# Side-chain substitutions in a minibinder against azurin

The starting design is a helical minibinder of 78 residues, modelled against azurin, a bacterial copper protein.

Target sequence: MRKFLLALSLSVLAMPLFAKDVTINGNDQMQFDVSEIKVKAGEEIKLTLNHTGKLPKNVMGHNVVVLALGTDSKAFAQAAQKAKDNDYIPAGSDAVIAHTKIIGGGESDTISFTIDKAGTYDFICSFPGHSFIMKGTIVVE

Starting binder sequence: SPERLRAAAEEFVRAIKNGDDEREALKELVKEINKEKDPDALQEAYETAMRYIKNPFLALQFSLFAKWRIERRRKQQQ

Folding the sequences together gives this model.
Amino acid sequence: MRKFLLALSLSVLAMPLFAKDVTINGNDQMQFDVSEIKVKAGEEIKLTLNHTGKLPKNVMGHNVVVLALGTDSKAFAQAAQKAKDNDYIPAGSDAVIAHTKIIGGGESDTISFTIDKAGTYDFICSFPGHSFIMKGTIVVE
Amino acid sequence: SPERLRAAAEEFVRAIKNGDDEREALKELVKEINKEKDPDALQEAYETAMRYIKNPFLALQFSLFAKWRIERRRKQQQ
């Protein structure tokens, strides 16, 4: 009990004053329902991916992978197909700012991250064959 | 149905010939591919679409999607 209370208190002290909640839904038709997210530089982003479909993750798996500025997202997607054992995230990649797990129908995953430099950042689903449809941007101002 | 998927593949071909956006045309075809259970119909639609896709990235991504779908449907018949 005392150890959990201390850890919780420390986490509260480290959190920014405001966080932007973002929800992205991915479905069984291989679609995200969001193509553009606008945030402020330095703002904490709490991103939730929901899989609103019914198909399992080995067939219609989805993630959200947020890519660094200047990343060739097409080349990243091609490399990602070889990374099945790492949730389709190439190991040791400096291109990934943040990513969710691969999830299947009825599942959700939430990540928190911050982007300090203004710009337009790509996000994709890196599951093989999805990124040509399942993509969008985070516009950091 | 196979007939509905064949019609969707023909609509895709018409869209490409008309100069429509390839990604948007593929999105419509993908909807019908996701509904189809017959792997032979899926193979036919895949081969038809692949002859007309011009963008090499879209061709690669669509081929990965379609091959996974066809393989899944063939396994379901076993």

All structures and binding outcomes described here are computed rather than measured.

The binder lays helices 2 and 4 across a target surface made largely of loops. Binder residues L26, F57, L58, Q61 and F62 gather around the target's F132, while binder K27 and V30 rest against target I133. Binder R23 hydrogen-bonds to the backbone of both these target residues. Helix 4 also passes the target's K74, Q78 and Q81 and reaches its F127 and V59.

Each round alters the best design so far, called the template, and is judged against it.

## Round 1: F57Y

What follows from adding a hydroxyl to the binder's F57, on helix 4?

Prediction: F57Y is expected to be a weaker binder. The phenylalanine lies against target K74 and F132, whereas the tyrosine variant cannot be placed reliably. The hydroxyl may be hard to accommodate there. The template is unchanged.

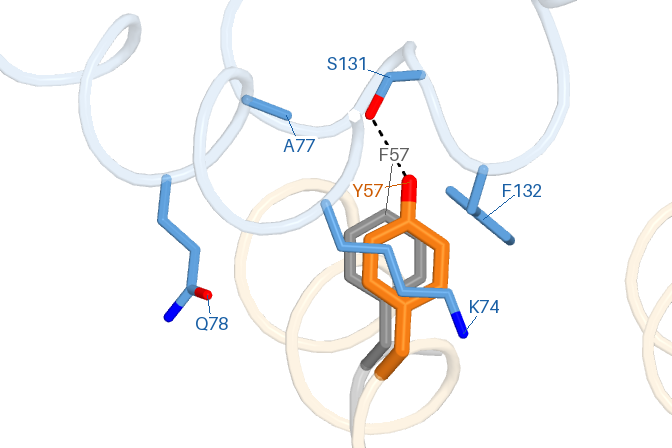
F57Y near target K74 and F132, with the old side chain in gray, the new one in orange and target residues in blue. Each close-up shows one of several predicted models, with close polar atoms joined by dashes; the text goes by what most predictions agree on, which may be fewer bonds.

## Round 2: R23E and F57M

How does the binder fare with a charge reversal on helix 2 and a methionine on helix 4?

Prediction: With R23E and F57M, the modelled interaction gets weaker. In the template, R23 bonds to the target backbone near target K135, and F57 offers a flat ring to target K74 and F132. The variant has no dependable pose, and this round cannot separate the two effects. The pair is dropped.

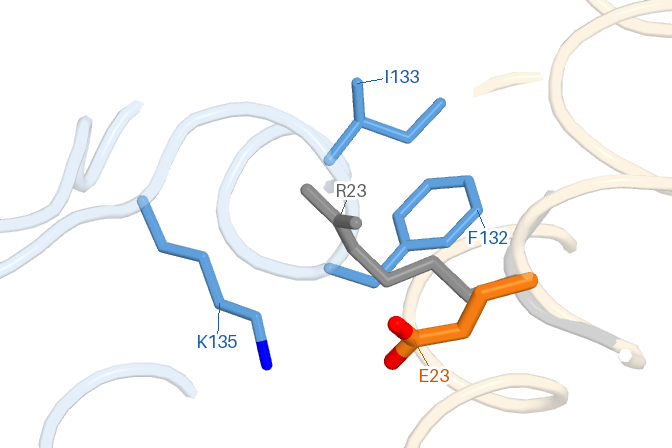
R23E, with the variant laid onto the template's pose, beside target F132, I133 and K135.

## Round 3: F62G

What if the binder's F62, on helix 4, becomes glycine?

Prediction: F62G is predicted to be harmful. It removes a ring that touches target F132, and no clear binding arrangement emerges. Lost packing is a plausible cause, as is glycine's tendency to loosen helices. F62 stays.

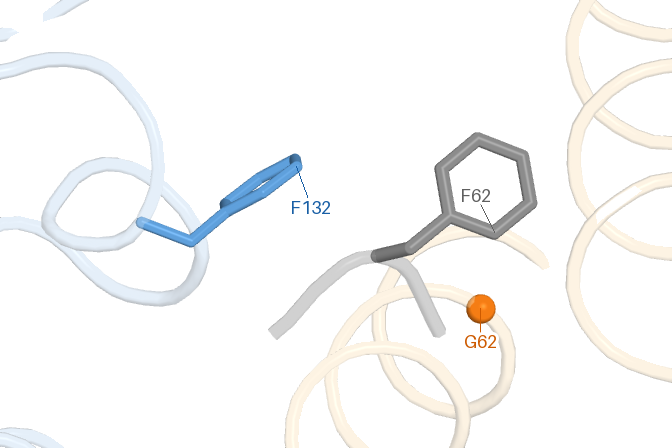
F62G, superposed on the template's pose, with target F132.

## Round 4: N34V and W68R

What comes of pairing a valine on helix 2 with an arginine on helix 4?

Prediction: The N34V and W68R variant is predicted to bind far more tightly. Binder N34 only grazes the target, whereas V34 settles against target Q29. R68 preserves the tryptophan's contact with target F127 and adds a hydrogen bond to the backbone of target N58. Binder Q61 also gains a bond to the backbone of target H130.

Valine offers a compact nonpolar surface and arginine a far-reaching hydrogen-bond donor, so either or both could be responsible. Both enter the template.

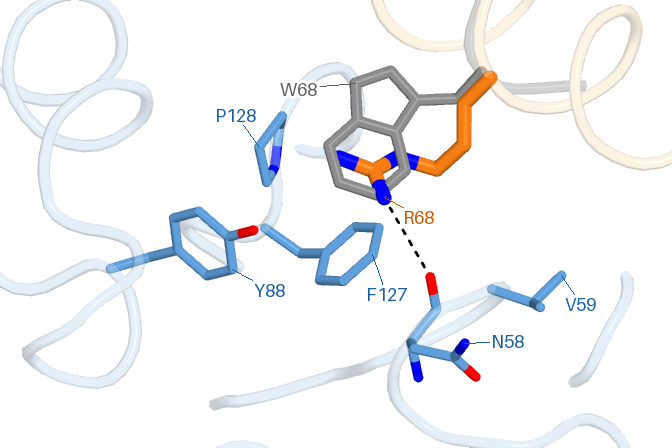
W68R among target N58, V59 and F127.

## Round 5: L58H

How does histidine compare with leucine at binder position 58, on helix 4?

Prediction: Predicted affinity is far lower with L58H. The leucine helps enclose target F132, and the variant finds no convincing pose. A rigid, polar ring probably suits this greasy cluster poorly. The template keeps L58.

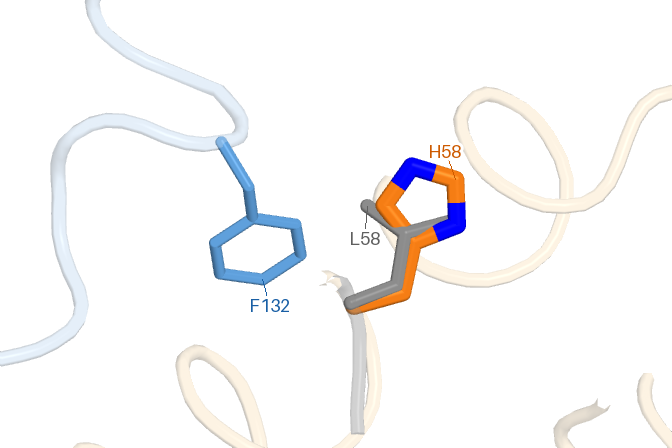
L58H, overlaid on the template's pose, next to target F132.

## Round 6: L60E

What is the effect of an acid in place of the binder's L60, on helix 4?

Prediction: L60E is expected to be a stronger binder. Leucine simply leans on target Q78, while glutamate both touches it and hydrogen-bonds to it. A carboxylate seems a better partner for that polar amide, even though binder Q61 gives up its bonds to the backbone of target H130 and S131. E60 is carried forward.

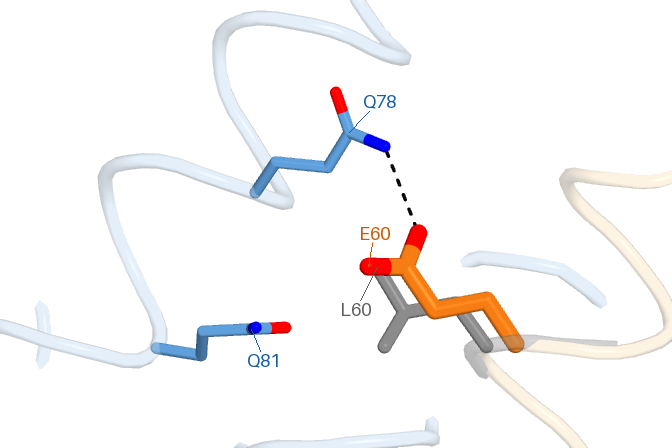
L60E with target Q78 and Q81.

## Round 7: F62V

What happens when the binder's F62 becomes a smaller hydrophobic residue?

Prediction: F62V is predicted to bind much more weakly. Valine still reaches target F132, but binder V30 loses target I133, and binder Q61 loses a hydrogen bond to the backbone of target G129. The full ring may hold the surrounding interface in position. The substitution is set aside.

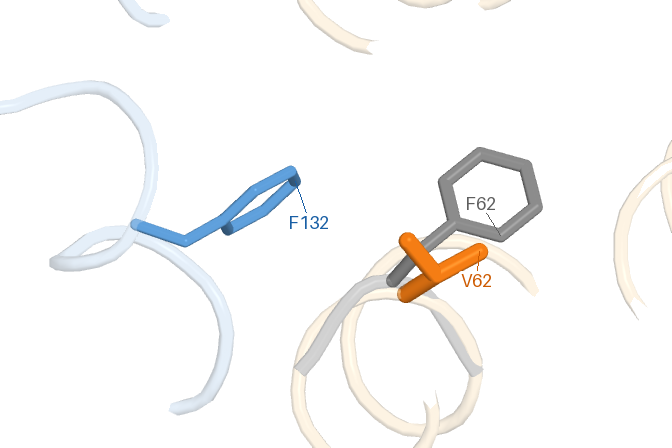
F62V beside target F132.

## Round 8: V30W

How does the binder respond to tryptophan at position 30, on helix 2?

Prediction: The modelled interaction gets much weaker with V30W. Valine fits against target M30 and I133, and the far larger indole probably lacks room there, though the variant's placement is too uncertain to show this. V30 remains.

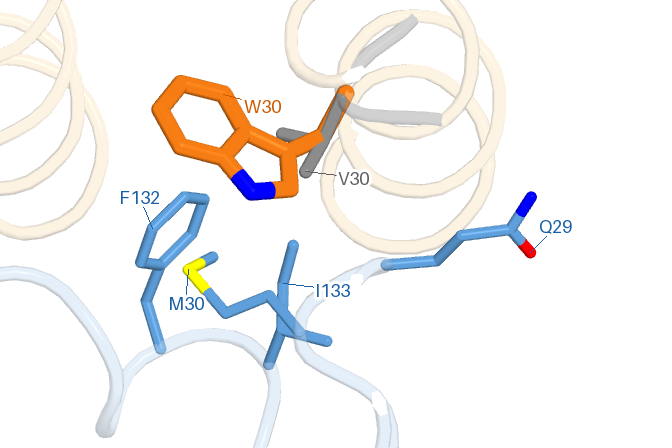
V30W, laid onto the template's pose, near target M30 and I133.

## Round 9: E60H

What does histidine do in place of the binder's E60?

Prediction: E60H lowers predicted affinity. Glutamate's packing and hydrogen bond with target Q78 give way to a bond with target Q81, and binder R68 picks up target V59. Apparently not every hydrogen bond serves equally here, and glutamate's charge or flexibility may matter. The template retains E60.

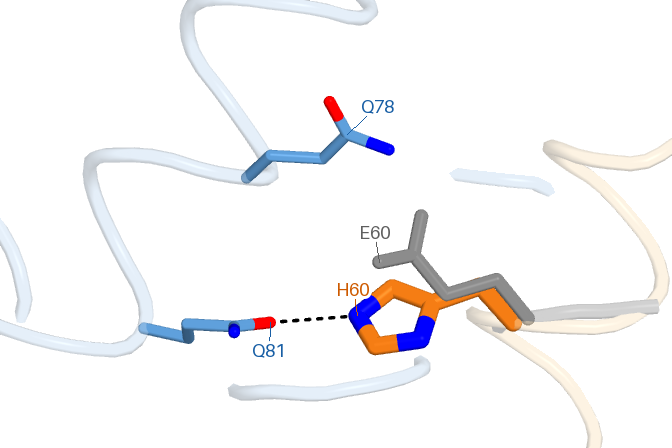
E60H alongside target Q78 and Q81.

## Round 10: E60M and Q61K

What results when these neighbours on helix 4 become methionine and lysine?

Prediction: Together, E60M and Q61K are expected to give a much weaker binder. In the template, E60 bonds to target Q78, while Q61 bonds to target Q81 and the G129 backbone. The variant has no trustworthy pose. Methionine is a poor hydrogen-bond partner and lysine can only donate, so either could disrupt this network. Neither is kept.

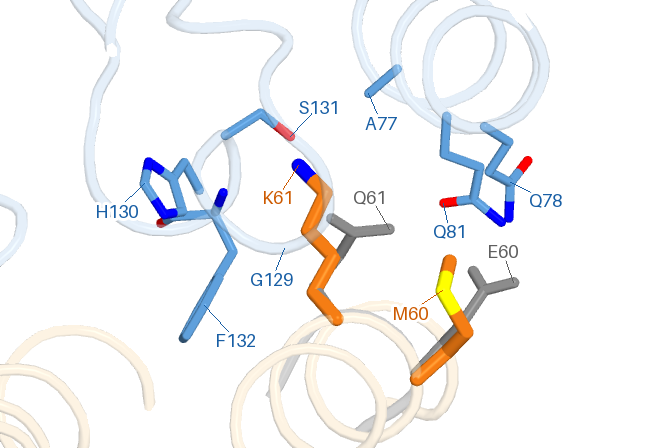
E60M and Q61K, superposed on the template's pose, with target Q78, Q81, G129 and F132.

## Round 11: F57E

How does glutamate compare with the aromatic ring at binder position 57?

Prediction: F57E is predicted to bind more weakly. Phenylalanine touches target K74, A77 and F132, but glutamate keeps only K74, with no salt bridge. Helix 2 gains contacts with target Q29, Q31 and M60, while binder R23 and Q61 lose bonds to the target backbone. The site appears to value a broad nonpolar face over an opposite charge, and F57 stays.

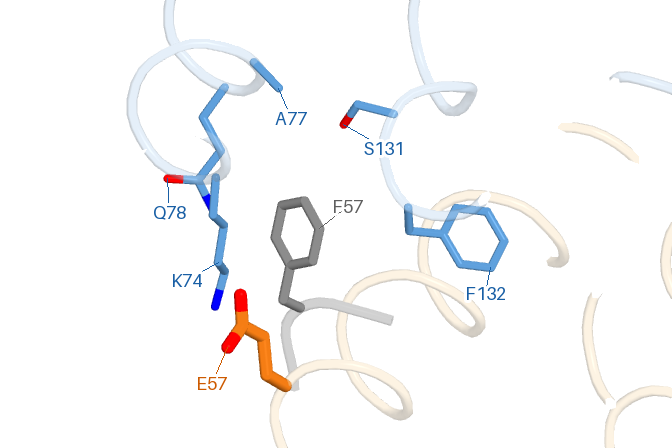
F57E near target K74, A77 and F132.

## Round 12: F57P and F62P

What if both of these phenylalanines on helix 4 become proline?

Prediction: F57P with F62P is predicted to be very harmful. Both rings contact target F132 in the template, and the variant has no well-defined position on the target. Proline lacks the backbone NH that a helix uses, so distortion may compound the lost packing. The pair is discarded.

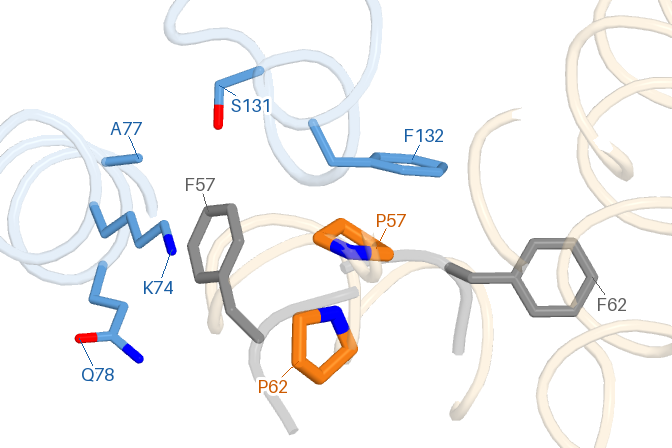
F57P and F62P, overlaid on the template's pose, by target K74, A77 and F132.

## Round 13: V30W and E60T

What does tryptophan on helix 2 do when combined with threonine on helix 4?

Prediction: Predicted affinity is much lower for V30W with E60T. The binder sits differently on the target. W30 finds no consistent partner in place of target M30 and I133. T60 lies away from target Q78, touching target M30, G129 and H130 and bonding to the P128 backbone. Round 8 suggests that tryptophan could explain the loss, leaving threonine's own effect unknown. The template stands.

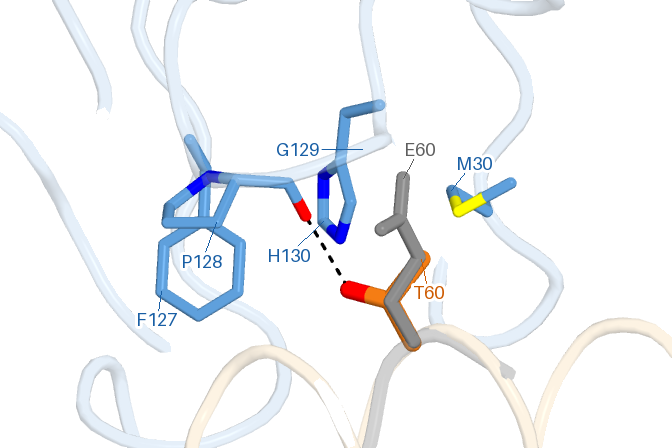
E60T, with the old binder laid onto the new pose, among target M30, P128, G129 and H130.

## Round 14: Q61H

What follows from exchanging the binder's Q61 for another polar residue, histidine?

Prediction: Q61H makes the modelled interaction far weaker. Histidine touches target A77 and F132 but does not reproduce glutamine's bonds to target Q81 and the G129 backbone. Binder V30 also parts from target I133. The reach and geometry of the amide probably count for more than polarity alone, and Q61 is retained.

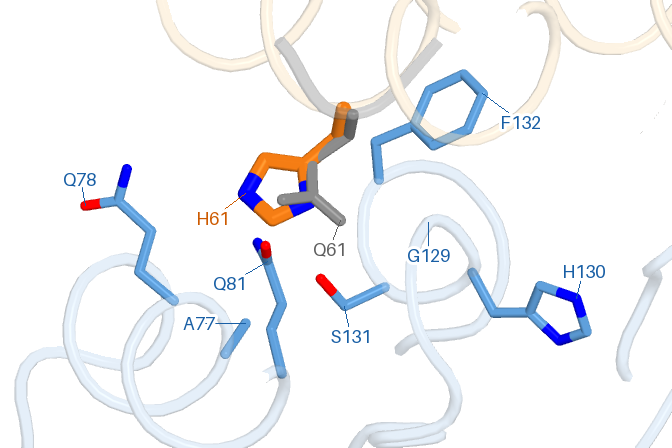
Q61H with target A77, Q81, G129 and F132.

## Round 15: L26R

How does arginine fare at binder position 26, on helix 2?

Prediction: L26R is expected to be a far weaker binder. Like leucine, arginine lies against target F132, and it adds a bond to that residue's backbone and contact with target I133. However, it brings positive charge near target K135, and binder R23 loses its bonds to the target backbone. The cost of placing a charge in the nonpolar cluster likely outweighs the new contacts. L26 stays.

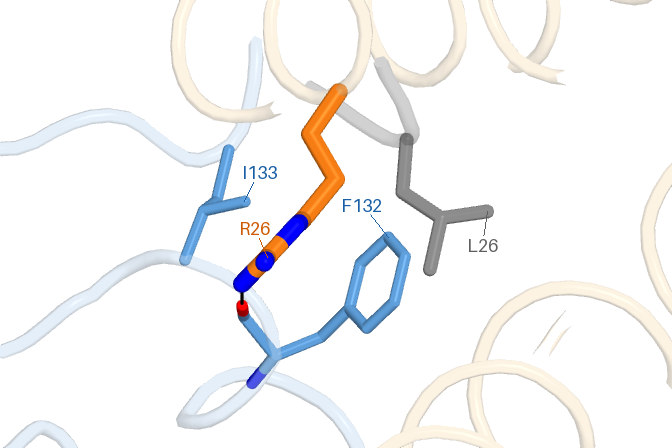
L26R next to target F132 and I133.

## Round 16: F62E

What is the effect of glutamate at binder position 62?

Prediction: F62E is predicted to bind much more weakly. The ring that meets target F132 is gone, and no reliable pose is found. Along with the glycine and valine results, this suggests a need for nonpolar bulk. The template is unaltered.

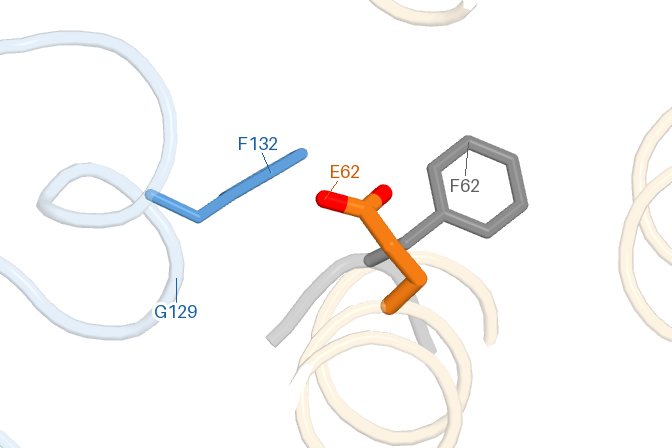
F62E, laid onto the template's pose, near target G129 and F132.

## Round 17: R23E

What does the charge reversal at binder position 23 do by itself?

Prediction: Predicted affinity is higher with R23E. Arginine bonds to the backbone of target F132 and I133 but sits near the like-charged target K135. Glutamate trades those bonds for a salt bridge with that lysine, plausibly turning repulsion into attraction. Nearby, binder V30 exchanges contact with target M30 for F132.

This points to F57M as the likelier problem in round 2, although the template differs. E23 is adopted.

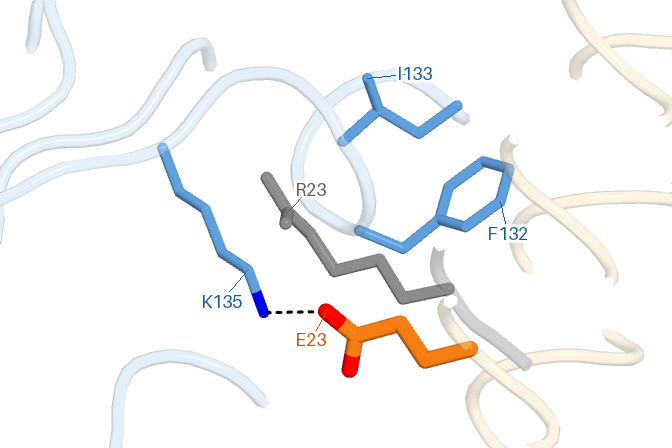
R23E with target F132, I133 and K135.

## Round 18: F62V

With E23 in the template, how does valine fare at binder position 62?

Prediction: F62V is again predicted to be harmful, though less so than in round 7. Valine only brushes target F132. Binder F65 now reaches that ring, and binder Q61 moves its backbone bond from target G129 to S131. These adjustments may compensate in part, but F62 is kept.

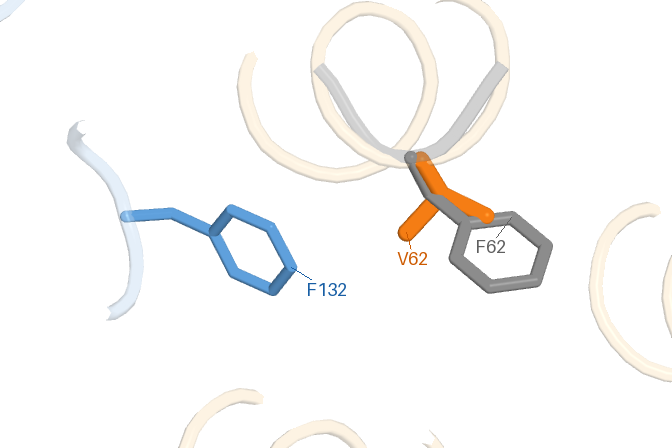
F62V shown with target F132.

## Round 19: R72Y

What happens when tyrosine replaces the binder's R72, on helix 4?

Prediction: The modelled interaction gets stronger with R72Y. Arginine contacts target V59, whereas tyrosine covers both V59 and L55, and its ring probably suits these nonpolar side chains better. Binder R68 regains its bond to the backbone of target N58, absent from the preceding template. The gain comes despite some lost packing, including that of binder V30 and F57 on target F132. Y72 joins the template.

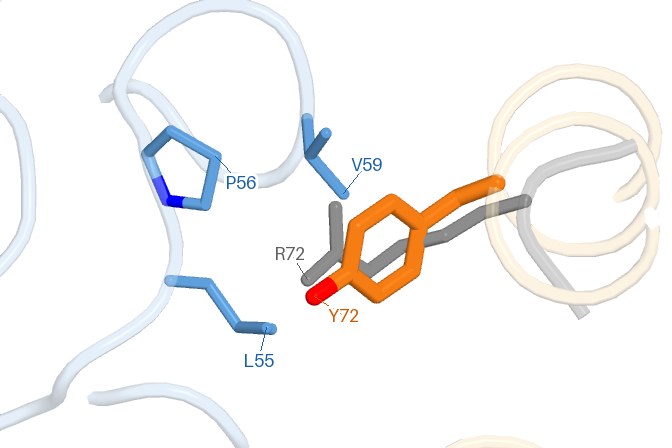
R72Y beside target L55, P56 and V59.

## The resulting design

The best design overall carries R23E, N34V, L60E, W68R and R72Y, and is predicted to bind far more tightly than the starting design.

Final binder sequence: SPERLRAAAEEFVRAIKNGDDEEEALKELVKEIVKEKDPDALQEAYETAMRYIKNPFLAEQFSLFAKRRIEYRRKQQQ

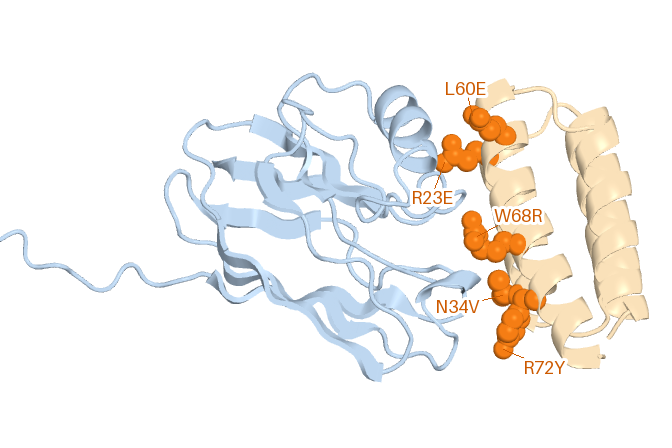
The whole final complex, with the target in pale blue, the binder in pale orange and side chains that differ from the start as orange spheres.

## What this target wants from a binder

The predictions favor a close-fitting nonpolar cluster around the target's F132 and I133, built from leucines at binder positions 26 and 58, phenylalanine at 62 and a compact valine at 30. Beside it, they prefer phenylalanine at binder position 57, against target K74, A77 and Q78.

Polar residues do best with specific partners: binder E23 with target K135, binder E60 with target Q78 and Q81, and binder Q61 with target Q81 and the G129 backbone. Farther out, the predictions favor an aromatic ring at binder position 72, over target L55 and V59. Binder V34 and R68 are supported as a pair.

The changes to avoid are charged or polar groups in the nonpolar cluster, a smaller side chain at binder position 62, a bulky one at 30, replacement of the amide at 61 and, probably, proline within helix 4.